# Shaping a nanobody against ImmR

The target is the HTH-type transcriptional regulator ImmR from Clostridia: MAFAERLTRLRERKGLTQEDLAKKLNISRSALSLWEIGKREPNFETTTKIADFFGVSVDYLLGRTDDPRSLKEKVFDPTYEPTEVDLEELLQIANIRFMGEKLAKQDKDKLLQIAKILWEERRKIKQEEGD

The starting binder is a nanobody: EVQLVESGGGLVQPGGSLRLSCAASGRTISTFEMGWFRQAPGKGRELVASINPGGSHTYYPDSVEGRFTISRDNAKRMVYLQMNSLRAEDTAVYYCAADDLGPPRKPDYYWGQGTQVTVSS

Predicted starting complex, target first:
Amino acid sequence: MAFAERLTRLRERKGLTQEDLAKKLNISRSALSLWEIGKREPNFETTTKIADFFGVSVDYLLGRTDDPRSLKEKVFDPTYEPTEVDLEELLQIANIRFMGEKLAKQDKDKLLQIAKILWEERRKIKQEEGD
Amino acid sequence: EVQLVESGGGLVQPGGSLRLSCAASGRTISTFEMGWFRQAPGKGRELVASINPGGSHTYYPDSVEGRFTISRDNAKRMVYLQMNSLRAEDTAVYYCAADDLGPPRKPDYYWGQGTQVTVSS
């Protein structure tokens, strides 16, 4: 299970025993042992504490991605090449100001719709020019 | 594959400072957790600093916390260790290490050749 393997790997790379990590996170060592053998998973609050302690994203810890970085960390990495999906994700998680005002969720959705329309129109023009 | 080359080691008096550098070549290190380990004569390797792939999170054991600072520059493929208030017990060979947190199930460490740090009056 990705969570169990990643948790064990991250802990061992710090040179921490299960007891050491449990003390640092104020969690039960017996619970930690069960998580590392894949018998249980912690609740979201504990998962977040674990991710924060190791400096990895919750999605990485849960095995939803192989990229340990949060979206914020990826955006500030000069070697990162974002994709179309990354823009949509960034807008959902970021407090973004536009024209001096904070964007609400419905404004973000509208901006994404407008961007998609313009992008598809540009793609159609490029196809015609390639003739 | 990643190749790591350390530099900046040397002889320094107690209370002094050194800055170690680690140059990475080959693959980009942007998904790697980077770290510095040390090995004193007759002892095993121990972690002295690590930094997450994004550079926003660092970890230090109690023995060096407050004296050592790790940093990274992913664009330049560099990792640094600033060591202040050095003590005789900091004498060791220091190794740069890279752990690719990205894919695969097995841990893969890449290691540099090491650089000697000697703290002596």
């Amino acid at each position: 299970m990705a969570f169990a393997e990643r948790l064990t790997r991250l802990r061992e790379r710090k040179g921490l025993t299960q007891e050491d990590l449990a003390k640092k996170l104020n969690i039960s060592r017996s619970a930690l042992s069960l998580w590392e053998i894949g018998k249980r998973e912690p609740n979201f609050e504990t998962t977040t504490k674990i991710a924060d302690f190791f400096g990895v994203s919750v999605d990485y810890l849960l095995g939803r991605t192989d990229d340990p970085r949060s979206l914020k960390e990826k955006v500030f990495d000069p070697t990162y090449e974002p994709t179309e999906v990354d823009l949509e994700e960034l807008l959902q998680i970021a407090n973004i100001r536009f024209m001096g005002e904070k964007l609400a969720k419905q404004d973000k959705d509208k901006l994404l719709q407008i961007a998609k329309i313009l992008w598809e129109e540009r793609r159609k023009i490029k196809q015609e020019e390639g003739d | 594959e990643v190749q790591l080359v350390e530099s900046g080691g040397g002889l320094v008096q107690p209370g002094g400072s050194l800055r170690l550098s680690c140059a990475a070549s080959g693959r980009t290190i942007s998904t790697f957790e980077m770290g510095w380990f040390r090995q004193a004569p007759g002892k095993g390797r121990e972690l002295v600093a690590s930094i997450n792939p994004g550079g926003s999170h660092t970890y230090y054991p109690d023995s060096v916390e407050g004296r050592f600072t790790i940093s990274r520059d992913n664009a330049k493929r560099m990792v640094y260790l600033q060591m202040n208030s050095l003590r005789a017990e900091d004498t060791a060979v220091y190794y740069c290490a890279a752990d690719d947190l990205g894919p695969p199930r097995k841990p893969d460490y890449y290691w540099g050749q090491g650089t000697q740090v000697t703290v002596s009056s």

The site on ImmR spans helical residues, including Arg9, Arg13, Lys14 and Tyr60, and loops around Gly55 and Pro68. Numbering is sequential along each chain, without an antibody scheme.

All structures and binding effects here are model predictions, and experiments might disagree. Each mutant is built on and compared with the best design so far, the working design, and only improvements are kept.

## The edges of CDR2 and CDR1

Problem: The binder's Gly54 grazes target Arg69 and Glu73. After G54N, how well does the nanobody bind?

Solution: Less well, the model predicts. Asn54 rests against and hydrogen-bonds to target Glu73, but the loop may need glycine's flexibility or small size.

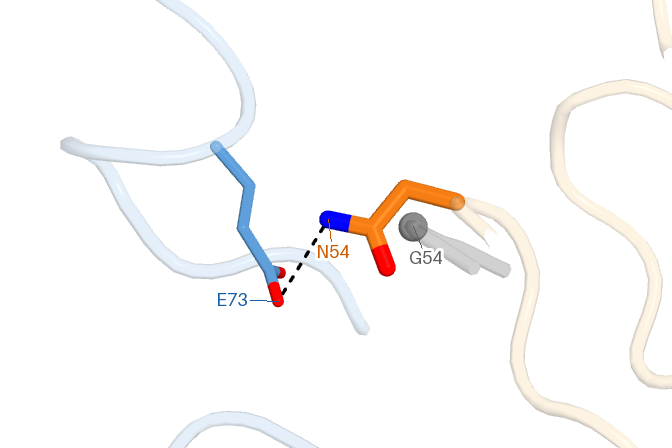
G54N beside Glu73, with the old residue gray, the new one orange and the target's blue. Only one of the repeated predictions is pictured each time, with dashes for its possible hydrogen bonds; a bond that most other predictions lack is treated as absent in the text.

Problem: Binder Ser30 brushes target Arg69, Asp77 and Thr79. Does the S30D mutant retain less affinity than the working design?

Solution: No, predicted affinity is about the same, and Ser30 stays. Asp30 lies near the like charge of target Asp77, apparently at little net cost.

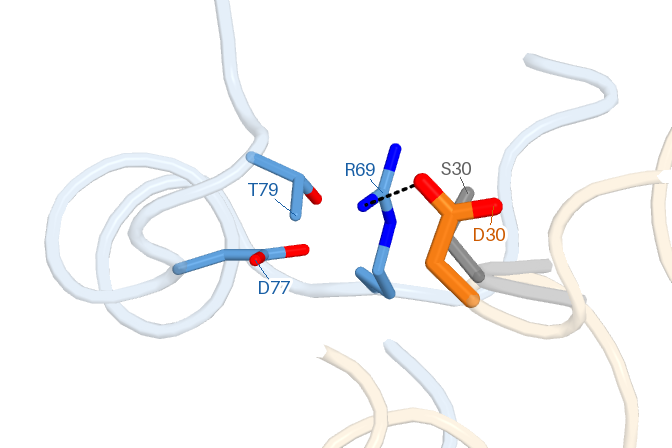
S30D with target Arg69, Asp77 and Thr79.

## CDR3 and the target's helices

Problem: Binder Thr28 has no lasting contact, while Leu101 nestles against target Leu10, Tyr60 and Pro68, its backbone hydrogen-bonded to Tyr60. Could T28F with L101V weaken the interaction?

Solution: Yes, weaker binding is expected, and the mutant cannot be placed reliably. Valine may be too short for this hydrophobic patch, though either replacement could be responsible.

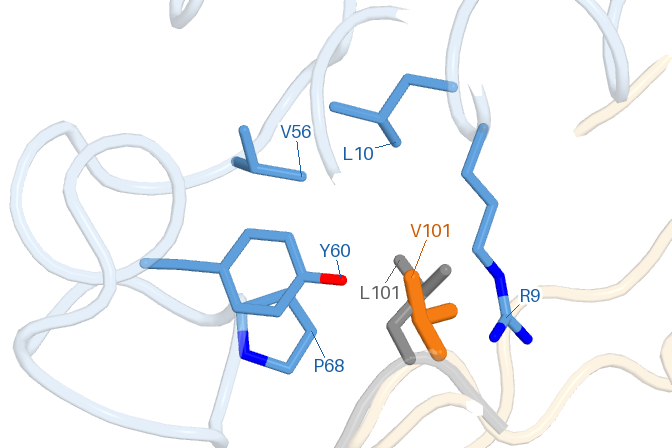
L101V among target Leu10, Tyr60 and Pro68.

Problem: Binder Pro103 leans on target Asp66. How does binding fare after P103G?

Solution: It is predicted to improve, so P103G joins the working design. Gly103's backbone hydrogen-bonds to target Arg9, binder Leu101 and Arg105 settle against that arginine, and Arg105 forms a salt bridge with target Glu12. Removing proline's ring probably lets the loop adjust.

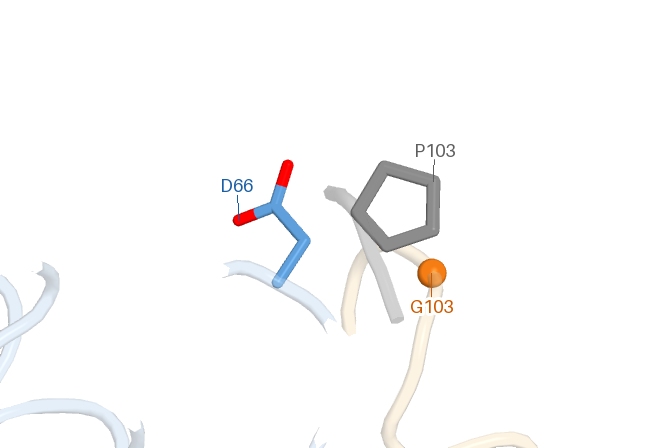
P103G beside target Asp66.

Problem: Binder Asp99 forms salt bridges with target Arg9 and Arg13 and lies against the latter. Does the D99Q mutant retain less affinity?

Solution: Yes, its computed affinity is lower. Gln99 touches and hydrogen-bonds to target Arg13, but the salt bridges go. Negative charge seems to matter here, even though binder Asp108 now pairs with target Arg9.

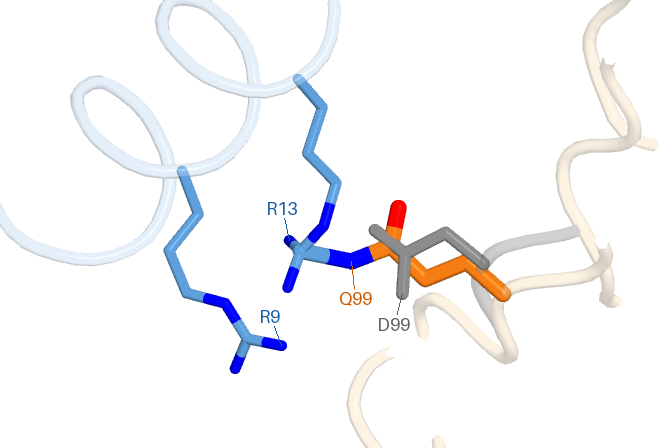
D99Q facing target Arg9 and Arg13.

## Across CDR2 and CDR3

Problem: Binder Thr28 makes no stable contact, and Gly54 skims target Arg69 and Glu73. Could T28Y with G54I weaken the interaction?

Solution: Yes, the prediction is weaker. Tyr28 finds no steady partner, while Ile54 presses on target Arg69 and Glu73. Binder Thr31 and Pro53 leave target Pro68, suggesting that bulk at 54 displaces its neighbors.

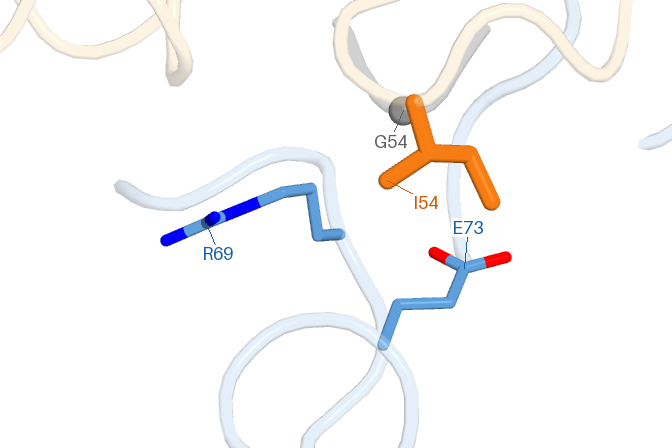
G54I with target Arg69 and Glu73.

Problem: Binder His57 currently rests on target Gly55, and Gly102 brushes target Asp66 and Pro68. After H57N and G102A, how well does the nanobody bind?

Solution: Better, by prediction, and both replacements are kept. Asn57 stays on target Gly55 and hydrogen-bonds to the backbone of Asp52 and Phe53, while Ala102's contacts remain faint. An amide suits exposed backbone, but histidine makes those bonds in the starting design too, so the credit is uncertain.

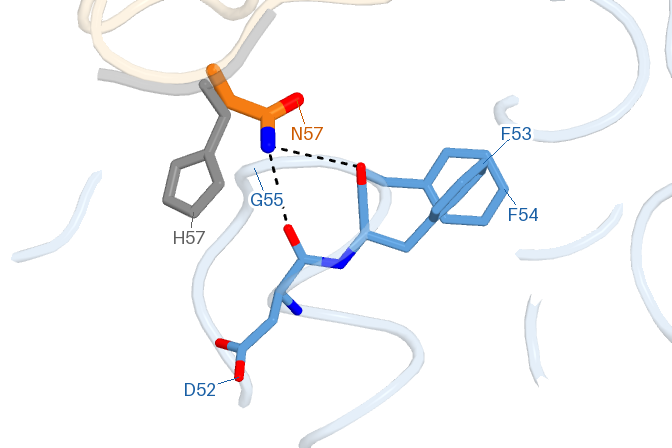
H57N alongside target Asp52 through Gly55.

Problem: Binder Asn57 holds that backbone, while Arg105 touches target Arg9 and pairs with Glu12. Does the mutant with N57L and R105Y retain less affinity?

Solution: Yes, less is expected. Leu57 covers target Phe53, Phe54 and Gly55. Tyr105 meets target Glu5, Arg9 and Arg13 and hydrogen-bonds to Glu12. The added packing probably cannot repay the lost backbone bonds and salt bridge.

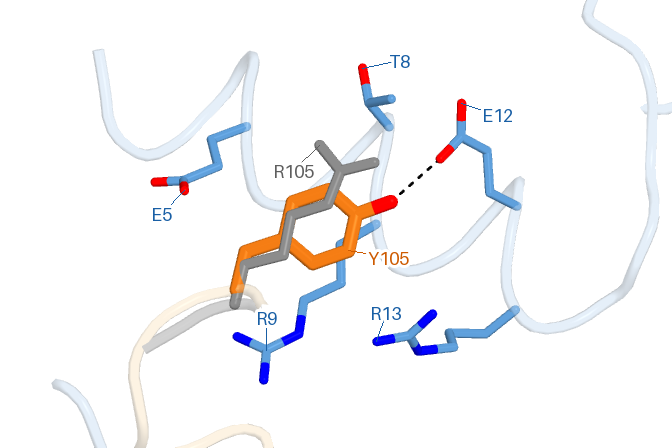
R105Y near target Glu5, Arg9, Glu12 and Arg13.

Problem: Binder Tyr59 lies against target Lys14, Lys24 and Phe53, and Gly103's backbone bonds to target Arg9. Could Y59R with G103S weaken the interaction?

Solution: Yes, it weakens in the model. Arg59 touches target Lys14 and Leu16 and bonds to Lys14's backbone, but sits near positive Lys24. Binder Ser103 has no steady contact. Repulsion and lost hydrogen bonds may both contribute.

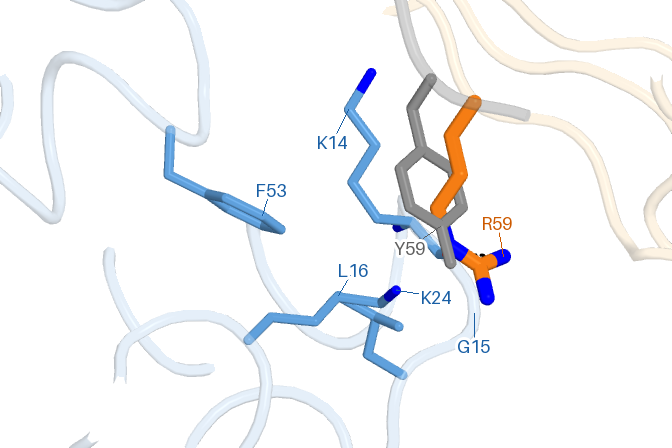
Y59R among target Lys14, Leu16, Lys24 and Phe53.

Problem: Binder Gly103 bonds to target Arg9, while Tyr109 rests on target Arg13 and hydrogen-bonds to its backbone. How does binding fare after G103R and Y109L?

Solution: Predicted binding improves, and both enter the working design. Arg103 keeps the backbone bond, and Leu109 keeps only the packing. With nothing new formed, the contacts do not explain the gain.

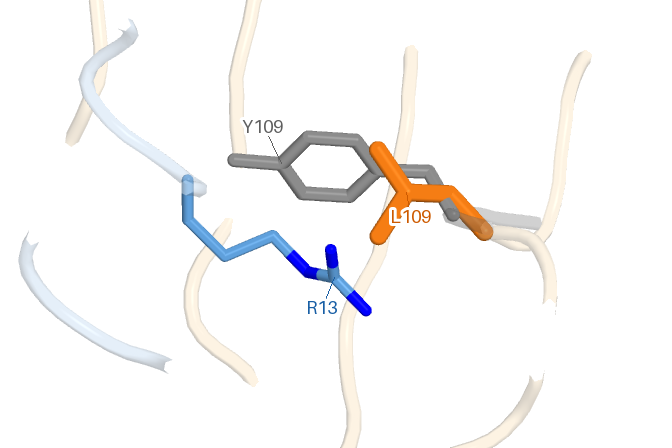
Y109L beside target Arg13.

Problem: Binder Pro53 sits on target Pro68 and Arg69, while Arg105 engages target Arg9 and Glu12, close to positive Arg13. Does the mutant with P53R and R105N retain less affinity?

Solution: Yes, far less is predicted, and no dependable binding geometry emerges. Arginine may fit poorly beside target Arg69, and asparagine cannot form a salt bridge, but their effects cannot be separated.

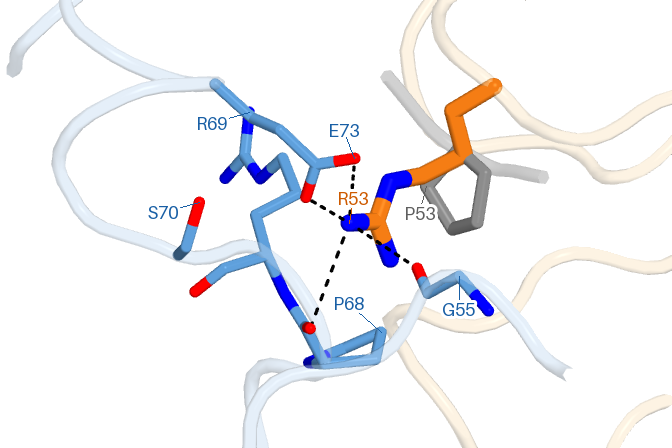
P53R near target Pro68, Arg69 and Glu73.

Problem: Binder Asn57 bonds to the target backbone at Asp52 and Phe53, and Arg103's backbone to target Arg9. Could N57H with R103N weaken the interaction?

Solution: Yes, weakening is expected. Both new residues preserve those bonds, yet binder Leu101 and Arg105 come off target Arg9, and the bridge to target Glu12 breaks. A shift in CDR3 may be the cause.

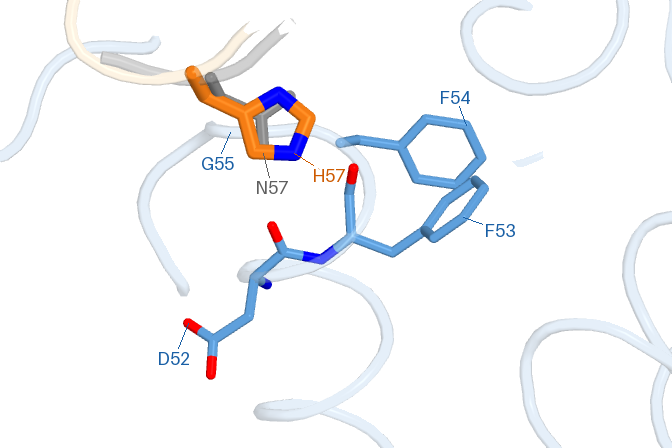
N57H with target Asp52, Phe53, Phe54 and Gly55.

## Around target Pro68 and Arg9

Problem: Binder Ser30 grazes target Arg69, Asp77 and Thr79, and Pro53 contacts target Pro68 and Arg69. After S30G and P53A, how well does the nanobody bind?

Solution: Less well, according to the model. Gly30's backbone bonds to target Arg69, and Ala53 touches that arginine but no longer Pro68. Proline's ring may fill this spot better.

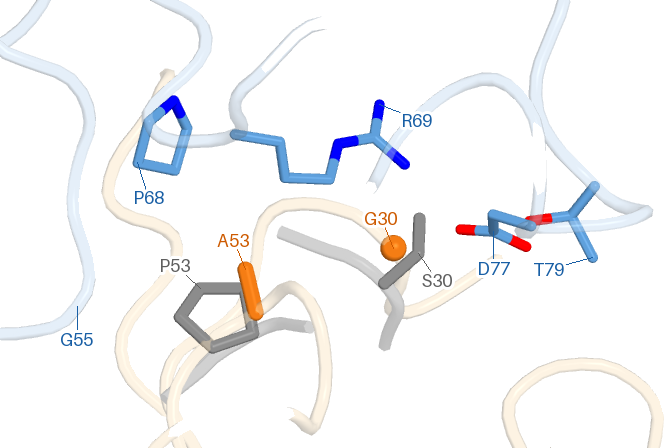
P53A and S30G near target Pro68, Arg69, Asp77 and Thr79.

Problem: Binder Leu101 fits among target Arg9, Leu10, Tyr60 and Pro68, and Leu109 leans on target Arg13. Does the mutant with L101G and L109V retain less affinity?

Solution: Yes, computed affinity falls sharply, and the nanobody's placement becomes uncertain. Glycine would leave the hydrophobic patch uncovered, echoing L101V, although neither mutant isolates position 101.

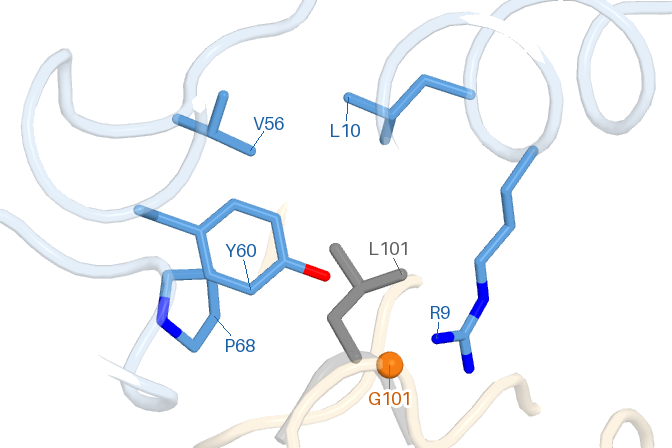
L101G, overlaid on the working design's pose, among target Arg9, Leu10, Tyr60 and Pro68.

Problem: Binder Thr31 rests on target Pro68, and Asn57 holds the target backbone at Asp52 and Phe53. Could T31I with N57H weaken the interaction?

Solution: Yes, a large loss is predicted. His57 keeps the backbone bonds, but Ile31 only skims target Pro68 and Arg69, and binder Pro53 leaves Pro68. Isoleucine may disrupt a close fit, though histidine could share the blame.

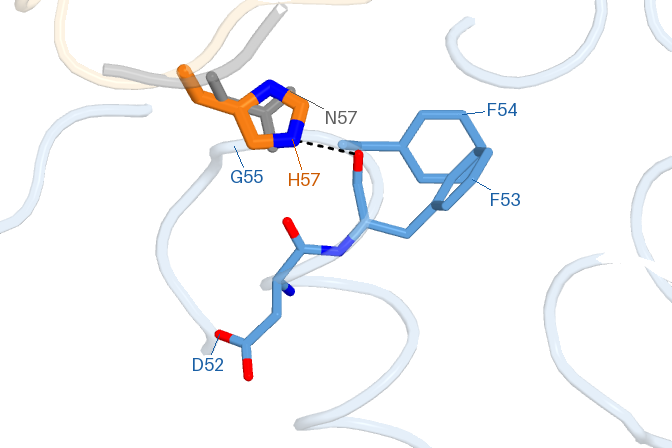
N57H beside target Asp52 through Gly55.

Problem: Binder Pro104 only just reaches target Arg9. How does binding fare after P104M?

Solution: It is expected to worsen. Met104 makes the same faint contact, so the interface offers no explanation. Proline may help shape the loop.

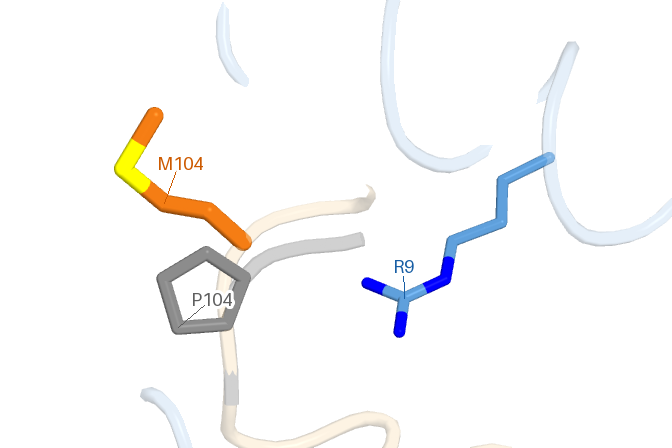
P104M near target Arg9.

Problem: Binder Ser30 brushes target Arg69, Asp77 and Thr79, and Arg103's backbone bonds to target Arg9. Does the mutant with S30A and R103N retain less affinity?

Solution: Yes, modelled affinity drops. Both positions keep their contacts, but binder Leu101 and Arg105 again leave target Arg9, and the bridge to target Glu12 is lost. Both R103N mutants share this pattern, which implicates asparagine without proving it responsible.

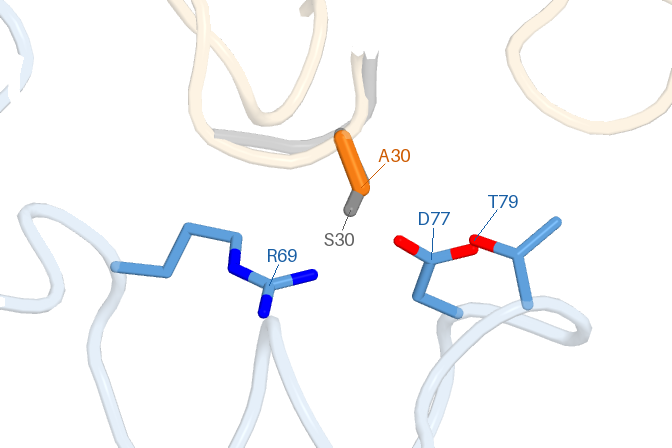
S30A with target Arg69, Asp77 and Thr79.

## What ImmR wants from a binder

The best design carries H57N, G102A, P103R and Y109L, and is predicted to bind far better than the start, with a confidently modelled interface: EVQLVESGGGLVQPGGSLRLSCAASGRTISTFEMGWFRQAPGKGRELVASINPGGSNTYYPDSVEGRFTISRDNAKRMVYLQMNSLRAEDTAVYYCAADDLARPRKPDLYWGQGTQVTVSS

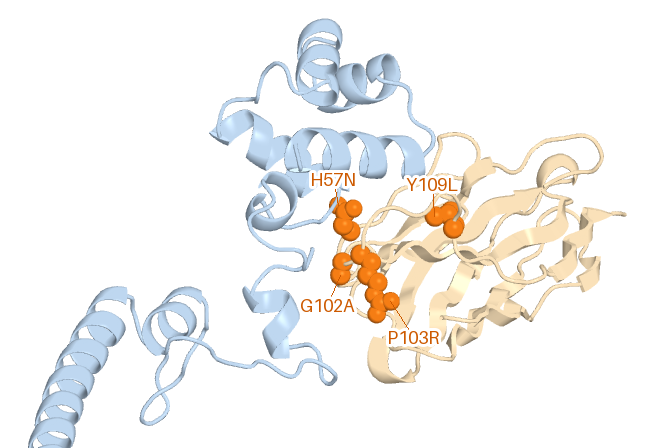
The final complex, with the target pale blue, the binder pale orange and the changed side chains as orange spheres.

In the binder's CDR3, the predictions favor a negative charge at 99 for target Arg9 and Arg13, leucine at 101 for the hydrophobic patch, and arginine at 105 for target Glu12. Position 103 works through its backbone: glycine beats proline, and arginine paired with Leu109 does better still.

Elsewhere on the binder, they favor compact Thr31 and Pro53 against target Pro68, a small amide at 57 for the target's backbone, and aromatic Tyr59 beside its lysines. Binder Glu33, Leu47 and Ser50 also engage target Lys14, but remain untested.

The predictions argue against enlarging binder Gly54, neutralizing Asp99 or swapping Pro104 for methionine. Paired replacements suggest, less firmly, avoiding a shorter residue at 101, asparagine at 103, and arginine at 53 or 59, where the target already carries positive charge.